Nanobody variants against thymic parvalbumin

The target was thymic parvalbumin, a small calcium-binding protein. The nanobody's modelled site took in a helical surface and the loops beside it.

Target sequence: MAITDILSAKDIESALSSCQAADSFNYKSFFSTVGLSSKTPDQIKKVFGILDQDKSGFIEEEELQLFLKNFSSSARVLTSAETKAFLAAGDTDGDGKIGVEEFQSLVKA

Starting nanobody: EVQLVESGGGVVQPGGSLRLSCAASGFFISDYDQYWYRQAAGIERELIASIEENGKTNYVDSVKGRFTISRDNSENTMYLQMNSLRAEDTGLYYCASLISKEEGGILRYKFYWGQGTLVTVSS

A model of the two together, with the target as the first chain:
């Protein structure tokens, strides 16, 4: 399943263009612009499965660092500061990982 | 077998310079994005510089203007030129490559890491 089965290419382009510069990524604005915040819980879960590359059931910091790569192969990796802020926002139980329920809450925040 | 080997670390005075090298084998560095990370004691690894497949470079603010990432595709080696070094630059420096492959029509990414080279900035 490709992420473009759920999200439009136009929305992906818009979201990526707004965070090209290092340290310009904001998860709230990205999820809104890419159109994920308006999707059903089942659609958000499918996106979570794409981000969870090793199928551990969690998005770990290294996978979160690659977040933008999931939307375009030419996208940059997140800076460590961006990755830590994103992880801190989603990791509400403090285990250093984001589960599917935490991800759904993060998308809807 | 993918391998990355860093070299060039050492002890240097504040304001000094070092050039780190990262020799790659098992893949061509021109095909993928290349990165430098550093890890200070008690802190997680942080990205400091990247050079994309197309040659575009990016830096975090803390090193911008002082560090330069570069590569020599014919030697399959990337470099980090570090100038105007400060005490806070002390740490273990890792090169990394983000290698992709298609599996079932989906691109998958994997970081490959060197063992690190120690840079100490102290008077």

Residues are numbered sequentially along each chain, not by an antibody scheme. The site included target Q65, L66 and K69 in helix, the loop from S73 to T79, and loops around A22 and Q53. Every structure and every effect on binding came from a computer model's prediction of the interface, and none was measured.

All mutations were in the nanobody. Each mutant was made from and compared with the parent, meaning the best design up to that point. Mutations were carried forward only where stated.

1. L98Q and F111R changed two hydrophobic residues of CDR3. L98 had rested against target L66 and K69, and F111 against target E62, Q65 and L66. The mutant was predicted to bind far worse, and the model could not place it reliably. Polar side chains probably made a poor cover for target L66, although the two effects could not be separated.

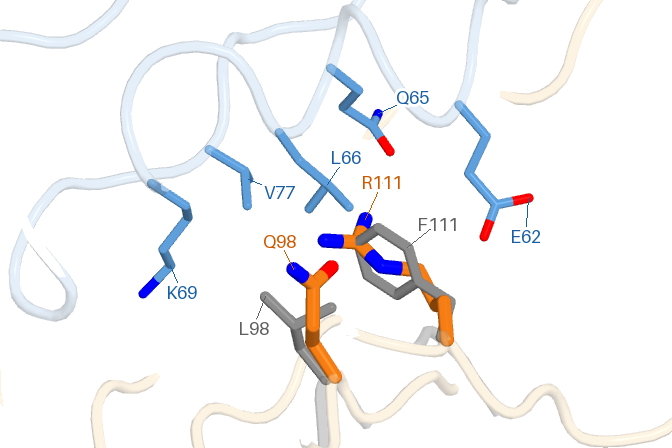
L98Q and F111R on the parent's pose, with old side chains in gray, new ones in orange, and target E62, Q65, L66, K69 and V77 in blue. These views use one predicted model apiece and draw its polar contacts as dashes; the discussion ignores those that don't recur across predictions.

2. F111M put a flexible, nonpolar chain in place of the ring lying on target E62, Q65 and L66. This was computed to be unfavorable, and no dependable pose emerged. Hydrophobicity alone seemed insufficient here, perhaps because the flat, rigid ring fitted the helix surface better.

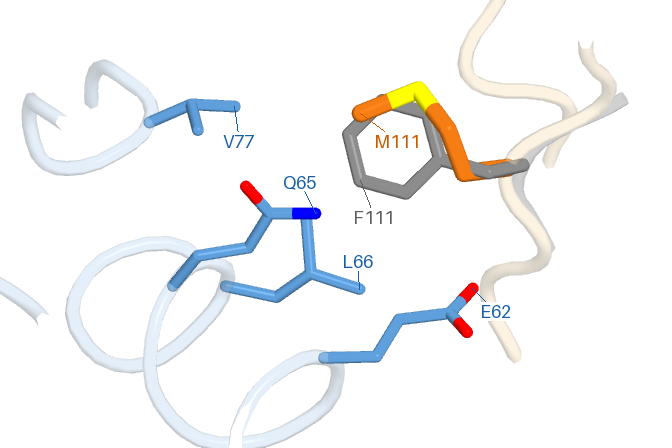
F111M with target E62, Q65, L66 and V77.

3. Y109H exchanged the CDR3 tyrosine that leaned on target K69 for a smaller, more polar ring. By the model, the mutant was less likely to bind. Its placement was uncertain, but histidine may have offered less surface to the hydrocarbon stem of the lysine.

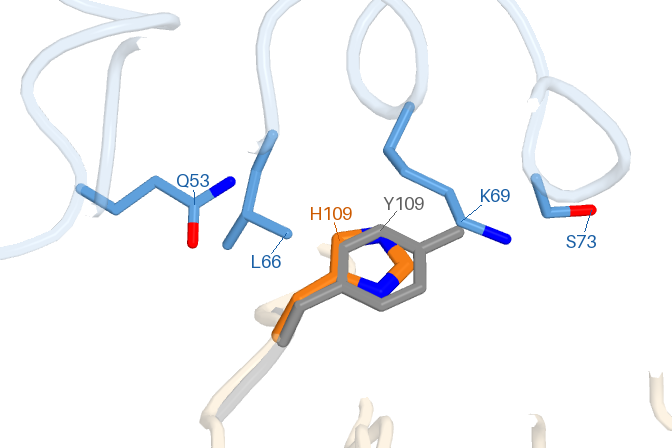
Y109H with target Q53, L66, K69 and S73.

4. N58D in CDR2 and I99L in CDR3 altered two residues that had no consistent contact with the target. The pair was predicted to bind better and became the parent. D58 formed a hydrogen bond to the backbone of target A22, while L99 still made no lasting contact. Engaging that loop plausibly helped, though neither mutation was tested alone.

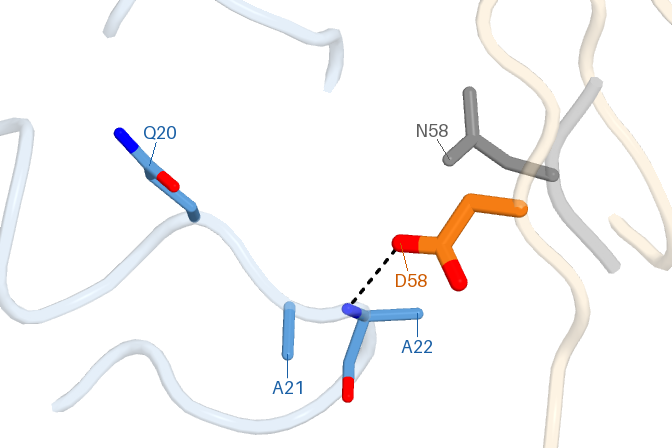
N58D with target Q20, A21 and A22.

5. E53I in CDR2 and K101Y in CDR3 replaced two charged residues, neither in regular contact with the target. Together they were predicted to be advantageous, and both were carried forward. The new side chains did not engage the target either, so the contacts left the gain unexplained.

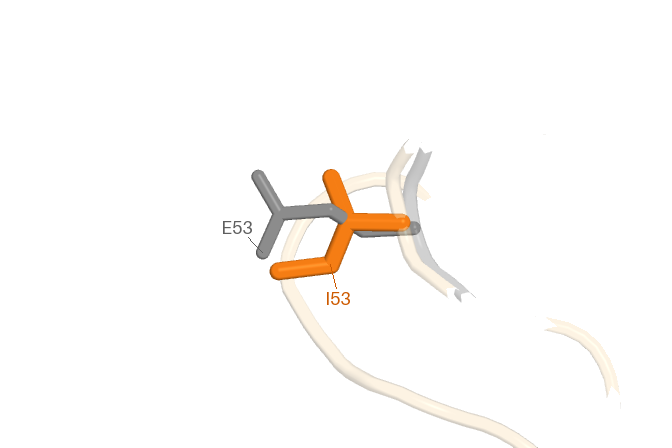
E53I, with no target residue near enough to draw.

6. Y109Q substituted an amide for the ring that lay against target K69. The model rated this mutant much less likely to bind and found no convincing pose. As with histidine, the likely cause was the loss of a broad aromatic face against the lysine.

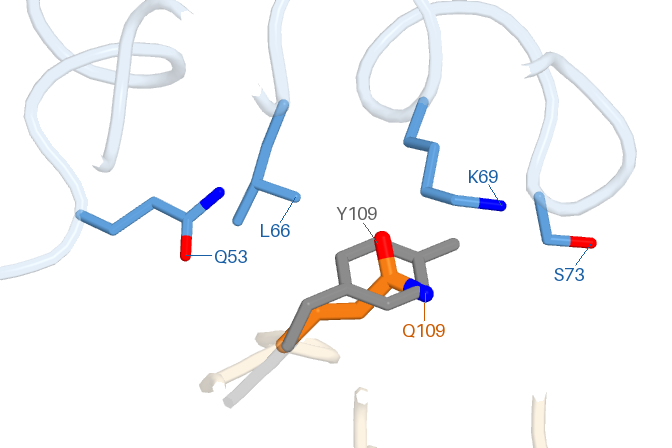
Y109Q with target Q53, L66, K69 and S73.

7. L98G and F111V shortened two side chains that both touched target L66 in this parent, with F111 also reaching target Q65. The combination was predicted to be severely damaging. No trustworthy contacts could be read, but removing so much bulk presumably left the target leucine poorly covered.

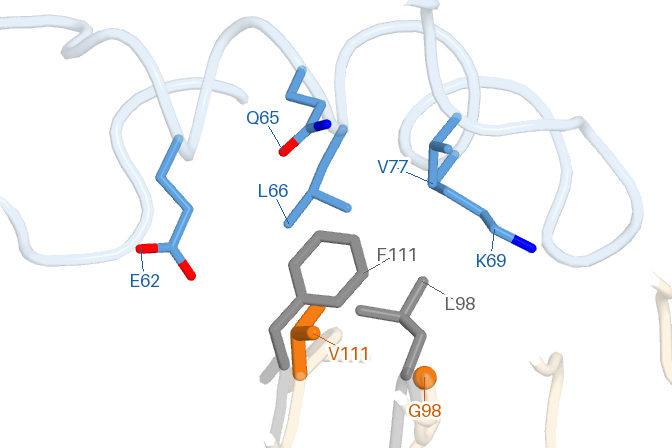
L98G and F111V on the parent's pose, with target E62, Q65, L66, K69 and V77.

8. E52D trimmed a CDR2 glutamate that grazed target S74 and R76, and Y109D put an acid in place of the ring on target K69. Predicted binding was far weaker, with no settled pose. Aspartate can pair with lysine in principle, but any such attraction apparently failed to make up for the ring. The share due to E52D was unknown.

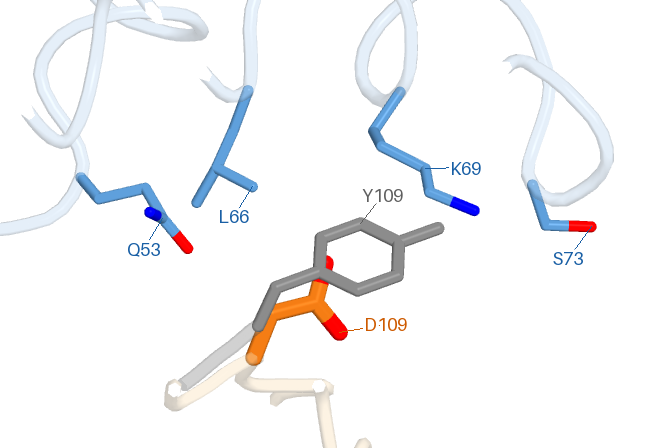
Y109D on the parent's pose, with target Q53, L66, K69 and S73.

9. L98D introduced a charge where leucine had sat against target L66. It was computed to be highly unfavorable, and the nanobody could not be positioned with confidence. This single mutation suggested a need for nonpolar packing at position 98, since burying a carboxylate beside a leucine strips away its water without compensation.

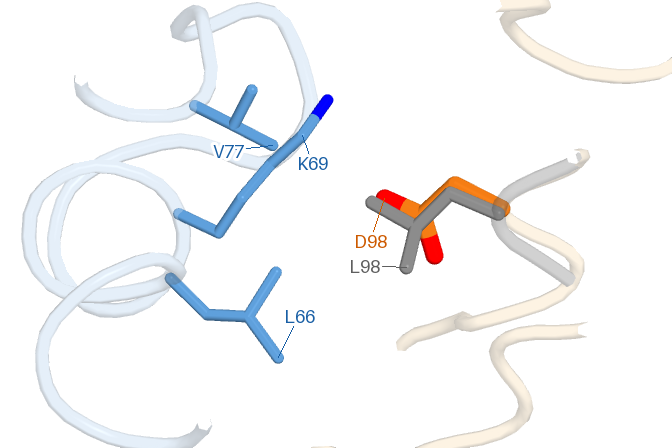
L98D on the parent's pose, with target L66, K69 and V77.

10. Y59L changed a CDR2 residue that only brushed target A22, and Y109N changed the tyrosine on target K69. The mutant was predicted to bind worse. N109 still touched that lysine and made a backbone hydrogen bond with target Q53, and nanobody L107 met target S72, but L59 had no stable contact. Nanobody E44, L47 and D58 lost contacts with target K84, T79 and A22, respectively. The interface may have shifted at a net cost, through either mutation or both.

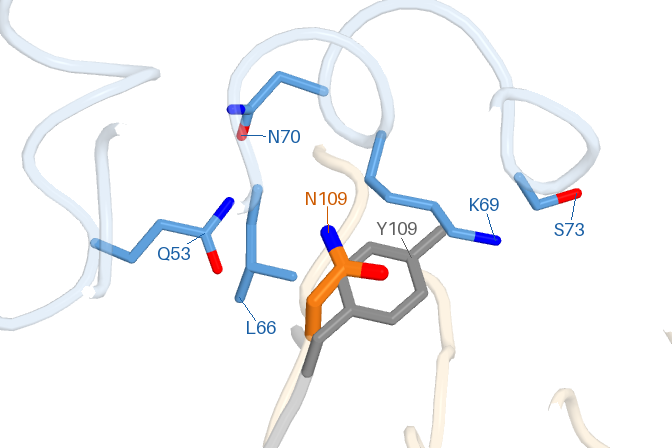
Y109N with target Q53, L66, K69, N70 and S73.

11. F111D swapped the ring covering target Q65 and L66 for a short acid. Binding was predicted to be much weaker, and the pose was unresolved. Aspartate probably gave up the nonpolar contact, and nearby target E62 may also have repelled it.

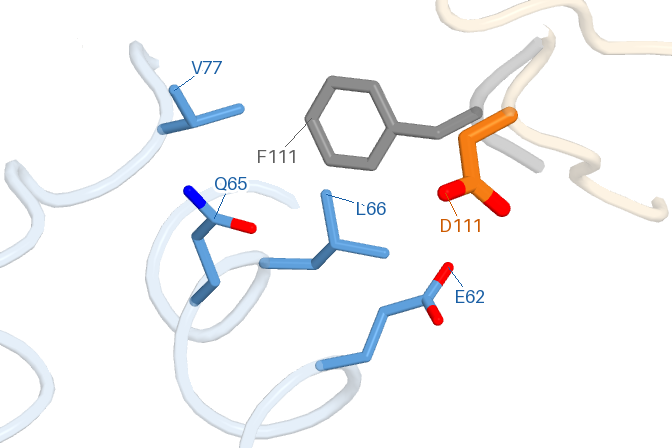
F111D on the parent's pose, with target E62, Q65, L66 and V77.

12. R108S removed a CDR3 arginine that lay along target Q53, while F111I replaced the ring on target Q65 and L66. This mutant was far less likely to bind, by the model, and lacked a reliable pose. A branched aliphatic chain may have been a poor substitute for phenylalanine, though R108S could have contributed.

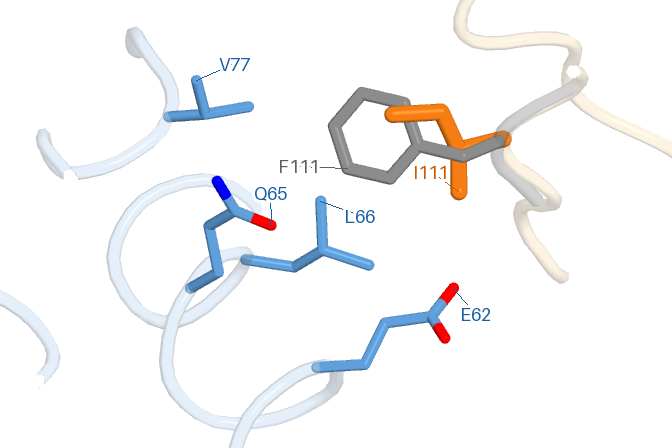
F111I on the parent's pose, with target E62, Q65, L66 and V77.

13. Y35N altered the CDR1 tyrosine resting on target V77, and F111M again replaced the ring on target Q65 and L66. The pair was computed to be strongly unfavorable, with no credible placement. F111M alone had cost less in an earlier parent, which hinted that the packing of Y35 also mattered.

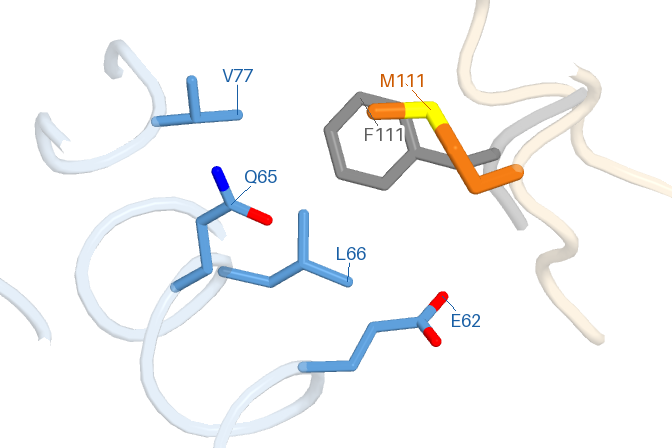
F111M on the parent's pose, with target E62, Q65, L66 and V77.

14. D58N reverted the residue hydrogen-bonded to the backbone of target A22, and F111P put proline where the ring met target Q65 and L66. The mutant was predicted to bind much worse, and its contacts could not be assigned. Proline may have distorted the backbone as well as removing the aromatic surface, but the reversion's part was not isolated.

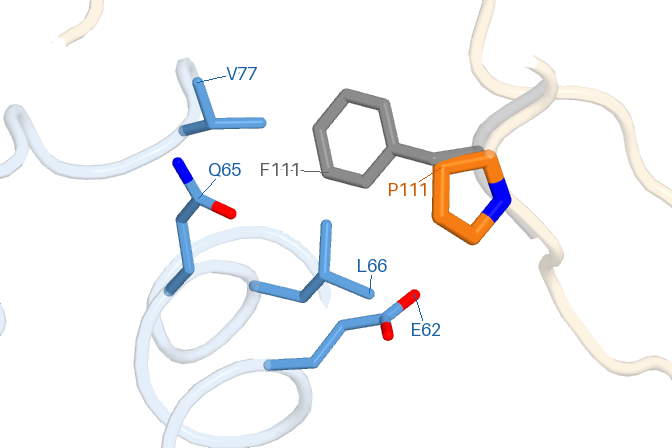
F111P on the parent's pose, with target E62, Q65, L66 and V77.

15. E52L replaced the glutamate that lightly touched target S74 and R76 with a nonpolar residue of similar size. The mutant was predicted to bind more tightly and became the parent. L52 only skimmed target S74, while nanobody D58 gained packing against target A22 and nanobody E44 lost its packing against target K84. These small changes offered no clear explanation, though leucine may have been easier than an acid to shield from water.

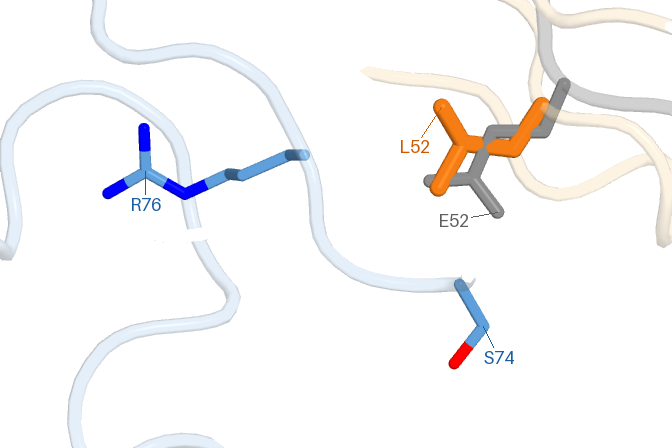
E52L with target S74 and R76.

16. K56Q changed a CDR2 lysine hydrogen-bonded to target Q20. It came with R108H, at the arginine that lay against target Q53 and bonded to its backbone. The pair was predicted to be tolerated, with little change, and the parent was retained. Q56 made no persistent contact and H108 scarcely reached target Q53, so neither hydrogen bond appeared essential.

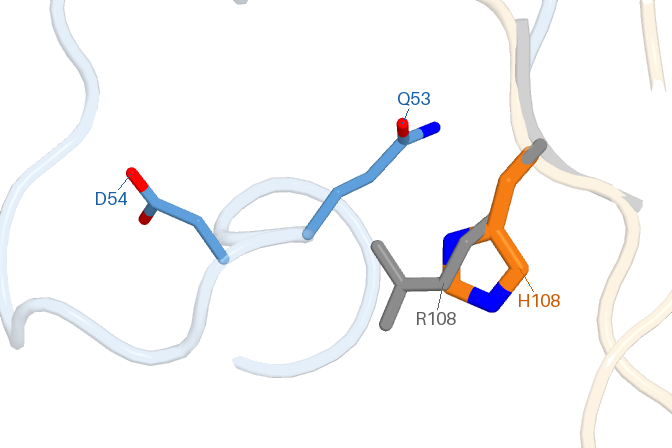
R108H with target Q53 and D54.

17. L98Y enlarged the residue nestled against target L66 and K69, and R108S shortened the arginine bonded to target Q53. The combination was predicted to be very damaging and gave no dependable pose. Because position 108 had accepted histidine, crowding by the tyrosine seemed the likelier cause, although serine was never tested alone.

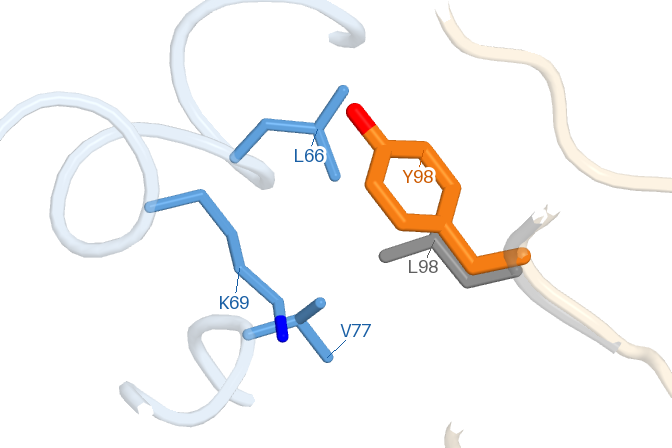
L98Y on the parent's pose, with target L66, K69 and V77.

18. K56L and D58I made two CDR2 residues nonpolar. K56 had hydrogen-bonded to target Q20, and D58 had touched target A22 and bonded to its backbone. The pair was computed to be favorable and was kept. L56 only grazed target Q20, whereas I58 settled against target A22 and R76. Packing across the two loops may have outweighed the lost hydrogen bonds, but the credit could not be divided between the mutations.

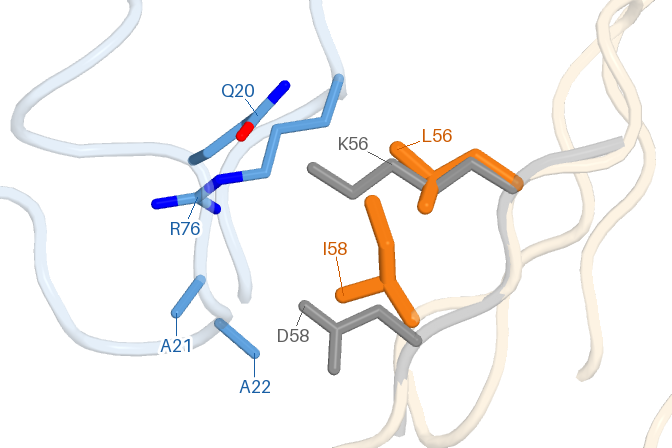
K56L and D58I with target Q20, A21, A22 and R76.

Mutant 18 was the best design overall. It differed from the start by E52L, E53I, K56L, N58I, I99L and K101Y, and was predicted to bind far better, with a confidently modelled interface.

Final nanobody: EVQLVESGGGVVQPGGSLRLSCAASGFFISDYDQYWYRQAAGIERELIASILINGLTIYVDSVKGRFTISRDNSENTMYLQMNSLRAEDTGLYYCASLLSYEEGGILRYKFYWGQGTLVTVSS

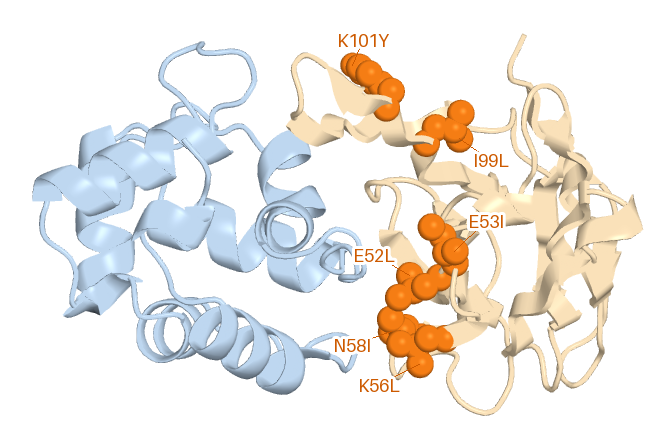
The final complex, with the target in pale blue, the nanobody in pale orange and side chains that differ from the start as orange spheres.

The predictions favored a CDR3 that covered target L66 and K69 with leucine at 98, tyrosine at 109 and phenylalanine at 111. Every mutant that altered one of these was predicted to bind worse. Around them, nanobody Y35 lay on target V77 and V60 on target T79. Nanobody D33 and E44 formed salt bridges with target K69 and K84, and nanobody Y37 and L47 made hydrogen bonds with target Q65 and S80, the latter through backbone. Of these surrounding residues only Y35 was varied, and never alone.

In CDR2, the predictions favored aliphatic side chains: leucine at 52 and, as a pair, leucine at 56 with isoleucine at 58 against target A22 and R76. The hydrogen bonds from positions 56, 58 and 108 appeared dispensable. By the model, the changes to avoid were a charge at 98, probably also a much smaller or larger residue there, smaller polar residues at 109, and loss of the aromatic ring at 111, even to another hydrophobic side chain.